Student: The target is the HPt domain-containing protein from an unclassified Bacillota bacterium.
Target sequence: MEENISLFIKDMGIDSLEDIVGLYQDFMDECNQLVLEIEKSFEENSFDMVFTEKLLHNLKGVSANLYVNEVFEKATILDDLLKTQDKNSYVYKEMFHLWQQVLAAYTVAKVGIINYFLQRGYNLTS
Starting nanobody, with both chains numbered sequentially: QVQLVESGGGLVQAGGSLRLSCAVSGRFLRILAYGWFRQAPGKEREFVATITGRGGSTLYADSVKGRFTISRDTAKNMVFLQMNSLKIEDTALYYCAVEAITEDDDGSVDSLYAYWGQGTQVTVSS

A model of the two together, with the target as the first chain:
Amino acid sequence: MEENISLFIKDMGIDSLEDIVGLYQDFMDECNQLVLEIEKSFEENSFDMVFTEKLLHNLKGVSANLYVNEVFEKATILDDLLKTQDKNSYVYKEMFHLWQQVLAAYTVAKVGIINYFLQRGYNLTS
Amino acid sequence: QVQLVESGGGLVQAGGSLRLSCAVSGRFLRILAYGWFRQAPGKEREFVATITGRGGSTLYADSVKGRFTISRDTAKNMVFLQMNSLKIEDTALYYCAVEAITEDDDGSVDSLYAYWGQGTQVTVSS
């Protein structure tokens, strides 16, 4: 994450860390809600593929915007599969597997974000 | 709310093995993911391994791939780290962490939070 956030700062021309700490806090708050909703979607007896794709698309988009590349990459793979709208049970198992990989990547990304700002005097909540 | 207790650290010779354990207790609905992180003196906390609760999907830091294995016992709310072929560079304070779904006191709102243990010391000697 340090390289990713450093590149984000450079590309956006940001001259105050105070201005971006709030962006990354908002990112984690929003993604915690998205992750919770996607996880609930995979627990339902009737899988809502269209709704789940909307949530994944949002997760993919916010990750890309803040250079959270590991989440973006895995979310893209799952989003692409969801877009096929394939209702086969084997495809559902693969969607669930890919979701677990997104969840693992998000877990790692949160710690990377928290570490980056903690080293620089900012405490974030996750 | 949620408490994590690591155990299994200690002093070991290079090339040796250790198994870390972490027990999760307290008030939570479900653990979505478990993780191990480490911090050597004078360094930032770094990712080691993560495993998801439902799917069992794993992710490892490159520095530990092939040497460390994460596992969990979902019935007991425990996570483990089997560390083989230990190197002096593996010396660190090892923390467990979880992503857990919790609810507020009246049960009306589910939230996702990260929780951390206090760490267990692993020291690898030549």
Every structure and every effect on binding discussed here is computed from predicted models of the interface; none is measured.

The first mutant changes threonine 52 to valine, in the nanobody's second binding loop, CDR2. What does Thr52 do beforehand?

Tutor: It hydrogen-bonds to the target's Gln100 and packs against Gln100, Leu103 and Ala104. The change is predicted to improve binding, so Val52 enters the current lead. Valine keeps all the packing but gives up the hydrogen bond. Nearby, the binder's Gly56 and Ser57 gain bonds to Gln100, while Gly55 loses one. A likely reason is that a small nonpolar side chain suits the patch beside Leu103 and Ala104.

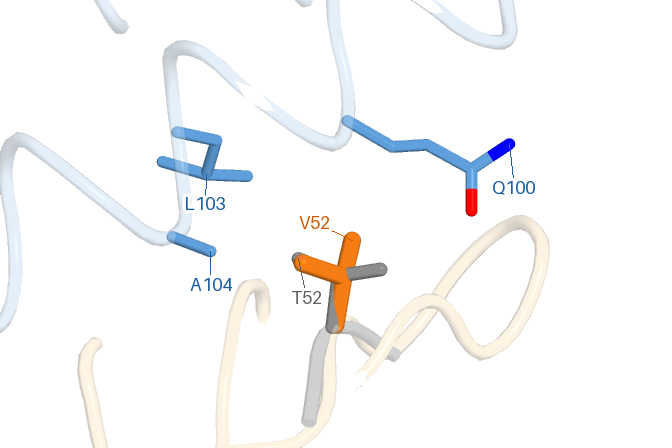
Threonine 52 to valine, with the old side chain gray, the new one orange, and the target's Gln100, Leu103 and Ala104 blue. Each close-up shows one of several predicted models, with close polar atoms joined by dashes; the text goes by what most predictions agree on, which may be fewer bonds.

Student: Next, three changes together: threonine 50 to tyrosine and valine 52 to histidine in CDR2, and alanine 114 to histidine in CDR3. In the current lead, Thr50 packs on the target's Ala104, Val52 on Gln100, Leu103 and Ala104, and Ala114 sits only at the edge of Ser126.

Tutor: Computed binding goes down sharply, and the lead stays as it was. Tyr50 packs on Leu103 and Ala104, His52 bonds to Glu39, and His114 packs on Ser126, so each newcomer finds a partner. But the whole nanobody shifts, and its Arg30 loses its salt bridge with the target's Glu39. Three bulkier side chains may not fit the old arrangement; which one matters most can't be told.

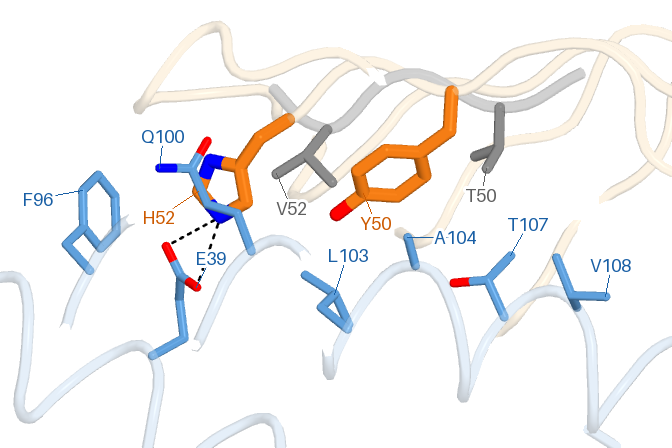
Threonine 50 to tyrosine and valine 52 to histidine, near the target's Glu39, Phe96, Gln100, Leu103, Ala104, Thr107 and Val108.

Student: What about serine 57 to valine, also in CDR2?

Tutor: Ser57 bonds to the target's Gln100 through both its side chain and its backbone, and packs on it too. With valine there, the modelled interface deteriorates, and the change is not kept. Val57 still packs on Gln100, but both of its bonds are gone. The binder's Thr50 also loses its packing on Ala104. Valine's side chain cannot hydrogen-bond, which probably costs something beside a polar glutamine.

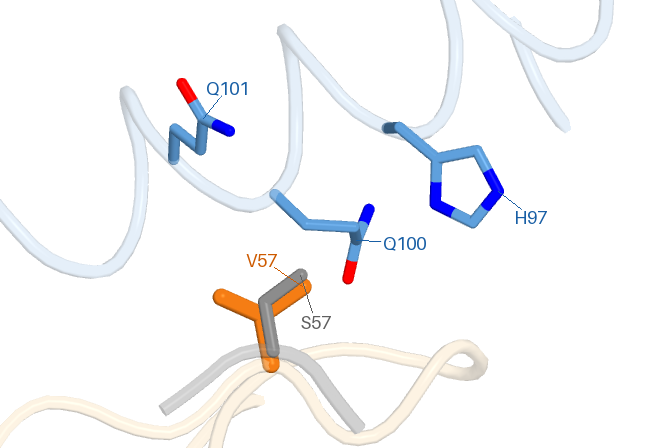
Serine 57 to valine, beside the target's His97, Gln100 and Gln101.

Student: Then alanine 114 to serine, in CDR3, where the alanine has only slight contact with the target's Ser126.

Tutor: This mutant is predicted to stabilize the complex, and Ser114 joins Val52 in the current lead. The serine side chain hydrogen-bonds to the target's Lys110 and Ser126, including Ser126's backbone, and the two backbones bond as well. The inference is simple: a small polar group suits a polar corner that alanine's side chain cannot bond to.

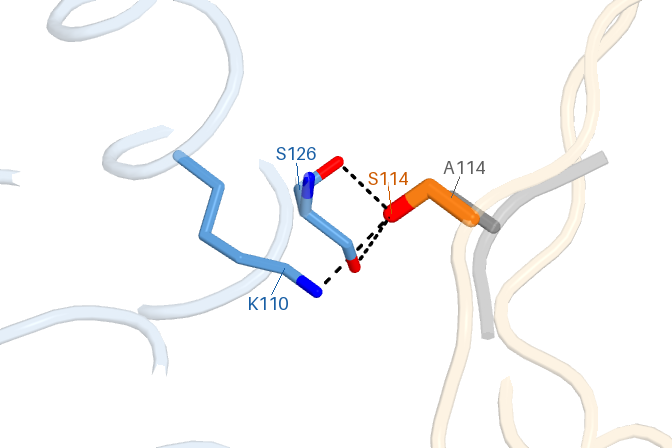
Alanine 114 to serine, next to the target's Lys110 and Ser126.

Student: Tyrosine 34 to methionine is in CDR1. Does Tyr34 touch the target?

Tutor: Not in any steady way, and neither does the methionine. Even so, the change is predicted to impair binding badly, and it is dropped. The visible difference lies elsewhere: the binder's Gly56 and Ser57 lose their backbone bonds to the target's Gln100. Tyr34 may help hold the loops in shape from within, but the contacts alone don't establish that.

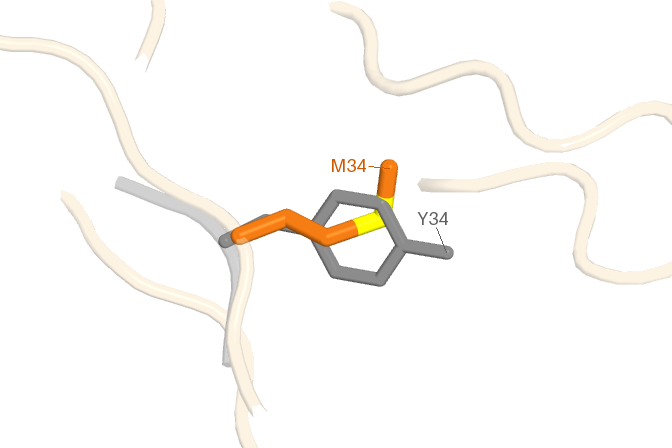
Tyrosine 34 to methionine, with no target residue close enough to be drawn.

Student: Serine 111 to glutamate, in CDR3?

Tutor: Ser111 lies at the margin of the contact, just reaching the target's Leu36. The change is predicted to diminish binding greatly, and the lead is unchanged. With Glu111, the model finds no dependable placement of the nanobody, so there are no new contacts to read. A negative charge beside a nonpolar leucine is a plausible cause.

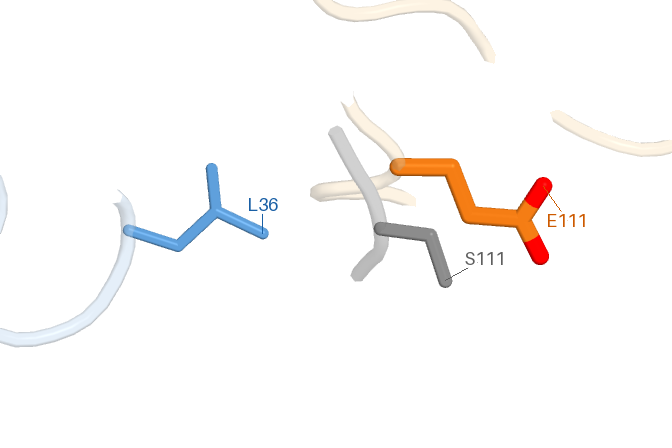
Serine 111 to glutamate, near the target's Leu36.

Student: Another triple mutant: arginine 30 to aspartate in CDR1, with aspartate 110 to glutamate and serine 114 to glutamate in CDR3. What is at stake?

Tutor: Arg30 forms salt bridges with the target's Glu39 and Glu43, Asp110 forms one with Lys40, and Ser114 holds its bonds to Lys110 and Ser126. Together, the changes are predicted to destabilize the complex strongly, so none is kept. Asp30 makes no steady contact, Glu110 keeps the link to Lys40, and Glu114 keeps only a bond to Ser126. Placing a negative charge near two target glutamates probably hurts, though the trial doesn't separate the three changes.

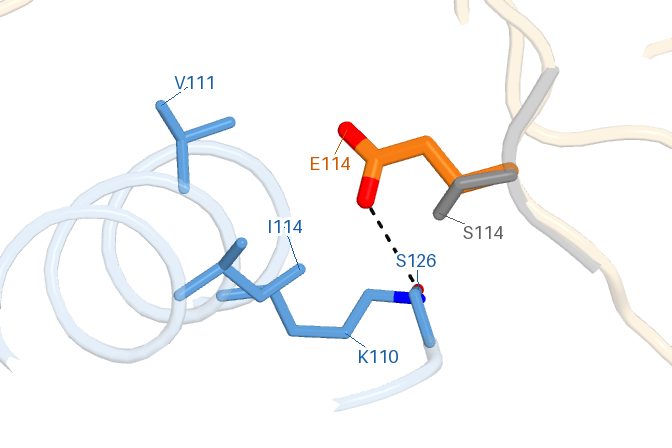
Serine 114 to glutamate, near the target's Lys110, Val111, Ile114 and Ser126.

Student: Leucine 59 to isoleucine looks like a subtle swap in CDR2. Leu59 packs on the target's Ala104.

Tutor: Computed binding goes down, and leucine stays. Ile59 still packs on Ala104. The one recorded loss is at the binder's Arg54, whose side chain no longer bonds to the backbone of the target's Phe42. The two side chains are equally greasy and differ only in shape, so the contacts give no firm explanation.

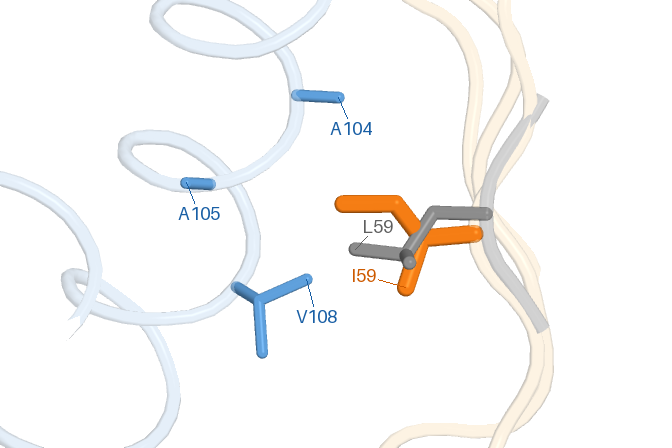
Leucine 59 to isoleucine, beside the target's Ala104, Ala105 and Val108.

Student: Now valine 52 back to threonine, serine 57 to valine, and serine 108 to asparagine, all at once. The first two are in CDR2 and the third in CDR3.

Tutor: In the current lead, Val52 packs on the target's Gln100, Leu103 and Ala104, Ser57 bonds to Gln100, and Ser108 touches nothing steadily. The combination is predicted to boost binding, and all three changes are carried forward. Thr52 keeps the packing and bonds to Gln100, Val57 packs on Gln100 and Gln101, and Asn108 still has no steady contact. The binder's Leu112 also gains packing on Leu36.

Student: But valine 57 alone weakened the prediction earlier.

Tutor: Yes, with valine at 52. Here Thr52 may replace the polar link to Gln100 that Ser57 gives up. That is an inference, and no single change can claim the gain.

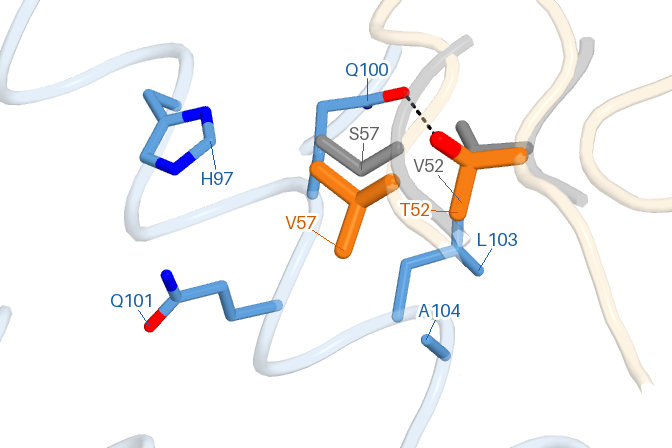
Valine 52 to threonine and serine 57 to valine, around the target's His97, Gln100, Gln101, Leu103 and Ala104.

Student: From that lead, glycine 55 to leucine in CDR2, with leucine 112 to tyrosine and serine 114 to asparagine in CDR3?

Tutor: Gly55 bonds to the target's Gln100 through its backbone, Leu112 packs on Asn32, Val35 and Leu36, and Ser114 bonds to Lys110 and Ser126. The modelled interface deteriorates severely, and the lead stands. The nanobody has no reliable position on the target, so new contacts can't be assigned. Added bulk at 55 and 112 may be to blame, but the changes were made together.

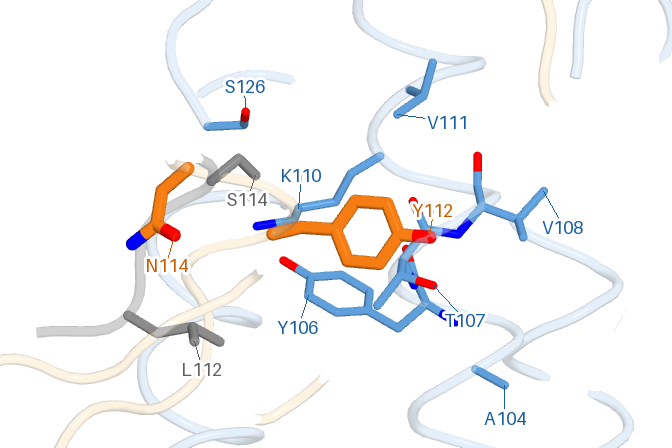
Leucine 112 to tyrosine and serine 114 to asparagine, laid onto the earlier design's position, near the target's Ala104, Tyr106, Thr107, Val108, Lys110, Val111 and Ser126.

Student: Glycine 56 to leucine, then. Gly56 only grazes the target's Gln100.

Tutor: That single change is predicted to impair binding heavily, and glycine is retained. The model again fails to settle on one arrangement. Glycine has no side chain, so leucine probably brings more bulk than this tight part of CDR2 can take.

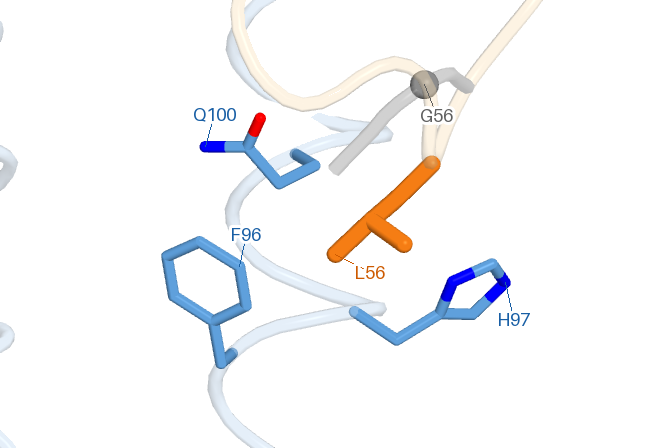
Glycine 56 to leucine, laid onto the earlier design's position, near the target's Phe96, His97 and Gln100.

Student: Position 52 again: threonine to leucine. Thr52 now bonds to the target's Gln100 and packs on Gln100, Leu103 and Ala104.

Tutor: Computed binding falls a long way, and Thr52 remains. Leu52 packs on the same three residues but has no hydrogen bond. Around it, the binder's Gly55 loses its backbone bond to Gln100, and Leu112 loses its packing on Leu36. Since the smaller valine did well here in an earlier lead, leucine's extra size is a reasonable suspect.

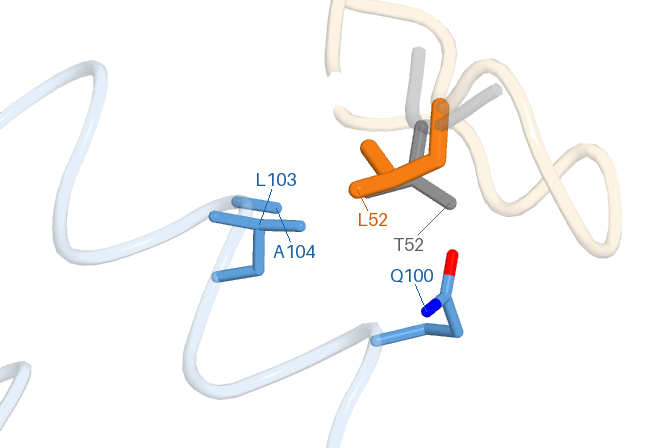
Threonine 52 to leucine, against the target's Gln100, Leu103 and Ala104.

Student: And arginine 54 to asparagine, in CDR2?

Tutor: Arg54 is busy: it has a salt bridge with the target's Glu39, side-chain bonds to the backbones of Glu39 and Phe42, and packing on Phe96. Replacing it is predicted to destabilize the complex markedly, so the arginine stays. No trustworthy placement emerges for the mutant. Asparagine is shorter and uncharged, so it cannot supply the salt bridge.

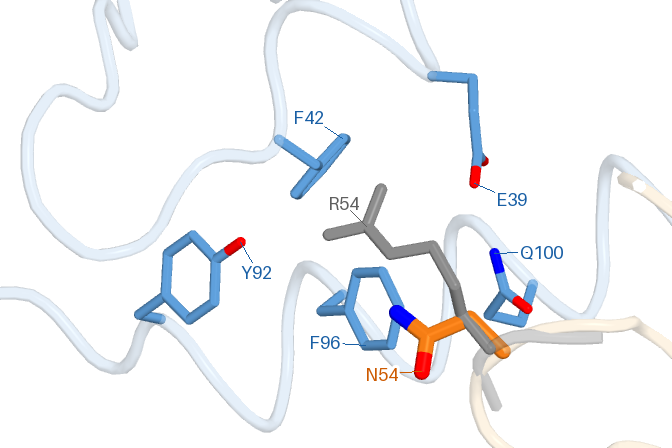
Arginine 54 to asparagine, laid onto the earlier design's position, near the target's Glu39, Phe42, Tyr92, Phe96 and Gln100.

Student: Leucine 112 to arginine, in CDR3, puts a charge where the leucine packs on the target's Asn32, Val35 and Leu36.

Tutor: It is predicted to diminish binding drastically, and Leu112 is kept. Here too, the modelled complex has no clear arrangement. The probable reason is that a charged side chain is a poor match for the nonpolar Val35 and Leu36.

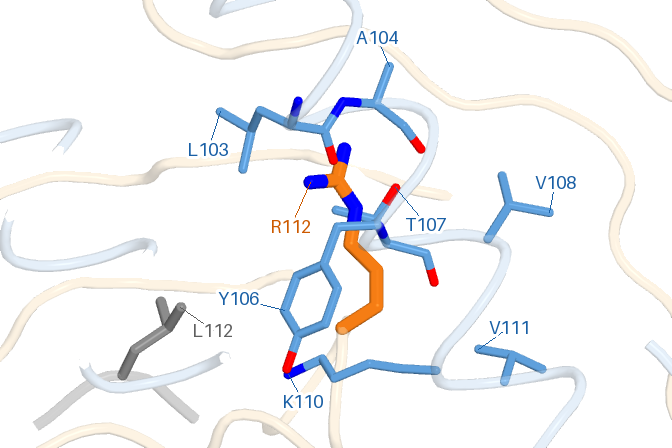
Leucine 112 to arginine, laid onto the earlier design's position, near the target's Leu103, Ala104, Tyr106, Thr107, Val108, Lys110 and Val111.

Student: Next, arginine 30 to histidine in CDR1, with glycine 53 to leucine and arginine 54 to glutamine in CDR2.

Tutor: Arg30 has salt bridges with the target's Glu39 and Glu43, Gly53 barely meets Gln100, and Arg54 has the contacts just described. The triple mutant is predicted to bind far less well, and the lead holds. His30 hydrogen-bonds to Glu39 and Gln100, Leu53 finds no steady partner, and Gln54 merely packs on Gln100. The binder's Asp110 also loses its salt bridge with Lys40. Losing positive charge near the target's glutamates is the likeliest problem, but the shares can't be divided.

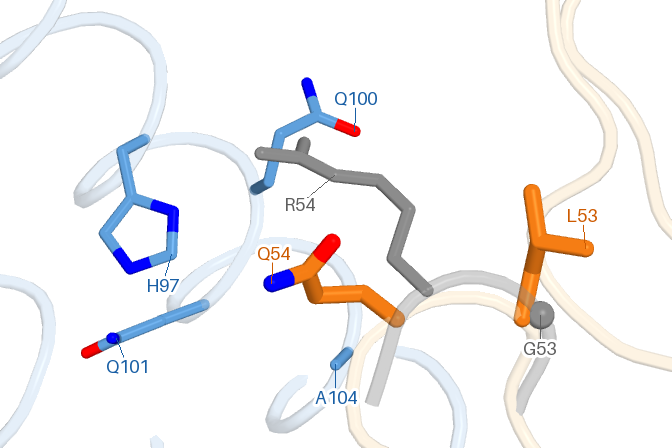
Glycine 53 to leucine and arginine 54 to glutamine, with the old binder laid onto the new position, near the target's His97, Gln100, Gln101 and Ala104.

Student: Threonine 52 to tryptophan?

Tutor: Thr52 has the same bond to the target's Gln100 and the same packing as before. With tryptophan, the modelled interface deteriorates greatly, and the change is rejected. No consistent arrangement is found. Tryptophan is far larger than threonine, so crowding is the natural inference, in line with leucine at this position.

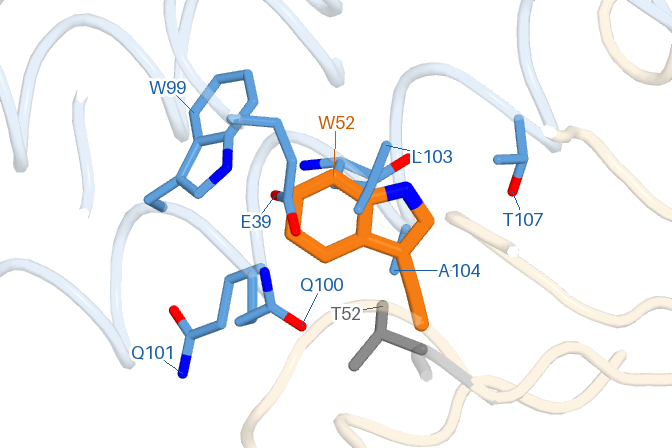
Threonine 52 to tryptophan, laid onto the earlier design's position, near the target's Glu39, Trp99, Gln100, Gln101, Leu103, Ala104 and Thr107.

Student: Aspartate 110 to phenylalanine, in CDR3, removes the salt bridge with the target's Lys40. What follows?

Tutor: Computed binding stays about level, and the lead is not replaced. Phe110 only skims the target's Gln33 and Leu36, and the binder's Leu112 loses its packing on Leu36. The salt bridge with Lys40 therefore seems to contribute little overall, perhaps because it is exposed to water.

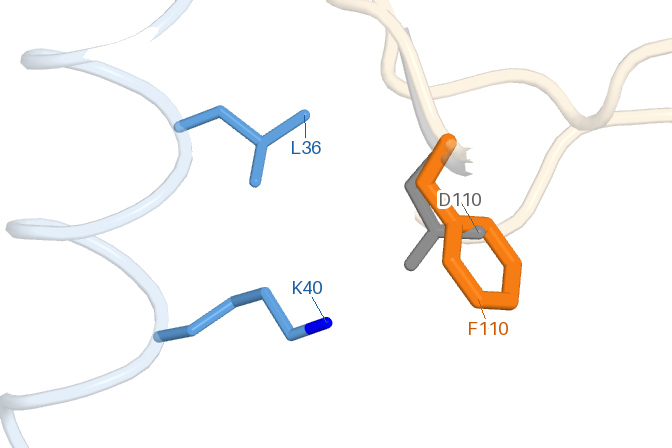
Aspartate 110 to phenylalanine, near the target's Leu36 and Lys40.

Student: Which design is best overall?

Tutor: The lead from the mutant that combined Thr52, Val57 and Asn108. It is predicted to bind far better than the start, and differs from it by serine 57 to valine, serine 108 to asparagine and alanine 114 to serine. Position 52 is threonine again, as at the outset.
Final design: QVQLVESGGGLVQAGGSLRLSCAVSGRFLRILAYGWFRQAPGKEREFVATITGRGGVTLYADSVKGRFTISRDTAKNMVFLQMNSLKIEDTALYYCAVEAITEDDDGNVDSLYSYWGQGTQVTVSS

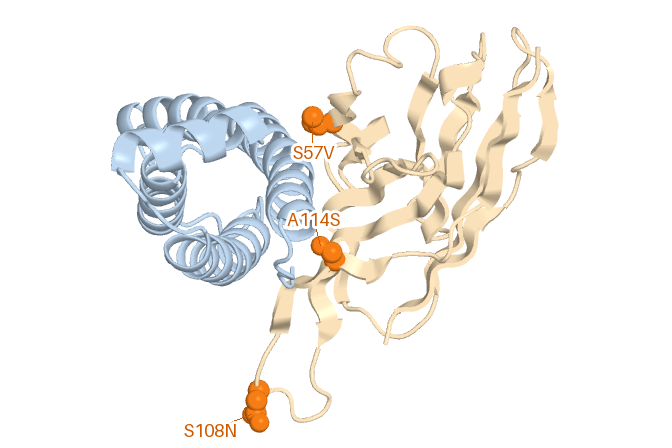
The whole final complex, with the target pale blue, the nanobody pale orange, and the side chains that differ from the start shown as orange spheres.

Student: So what does this target want from a binder?

Tutor: The predictions favor positive charge facing the target's Glu39 and Glu43. Arg54 has the clearest support, since asparagine alone is predicted to be very damaging there; Arg30 was changed only in combinations, so its case is weaker. At 52, they favor a small side chain, threonine or valine, packed by Gln100, Leu103 and Ala104, and disfavor leucine and tryptophan. Position 57 depends on its surroundings: serine looks better beside Val52, while valine belongs to the best combination with Thr52.

In CDR3, Leu112 should stay nonpolar against Val35 and Leu36, and a small polar serine at 114 suits Lys110 and Ser126. Glutamate at 111 is best avoided, whereas 110 tolerates either aspartate or phenylalanine. Keep Gly56 free of bulk, and keep Leu59 and Tyr34, though the reasons for those two are less clear. The binder's Phe37, Phe47 and Trp116 also pack on the target's Val108 and Val111, but none of them was varied, so their importance remains untested.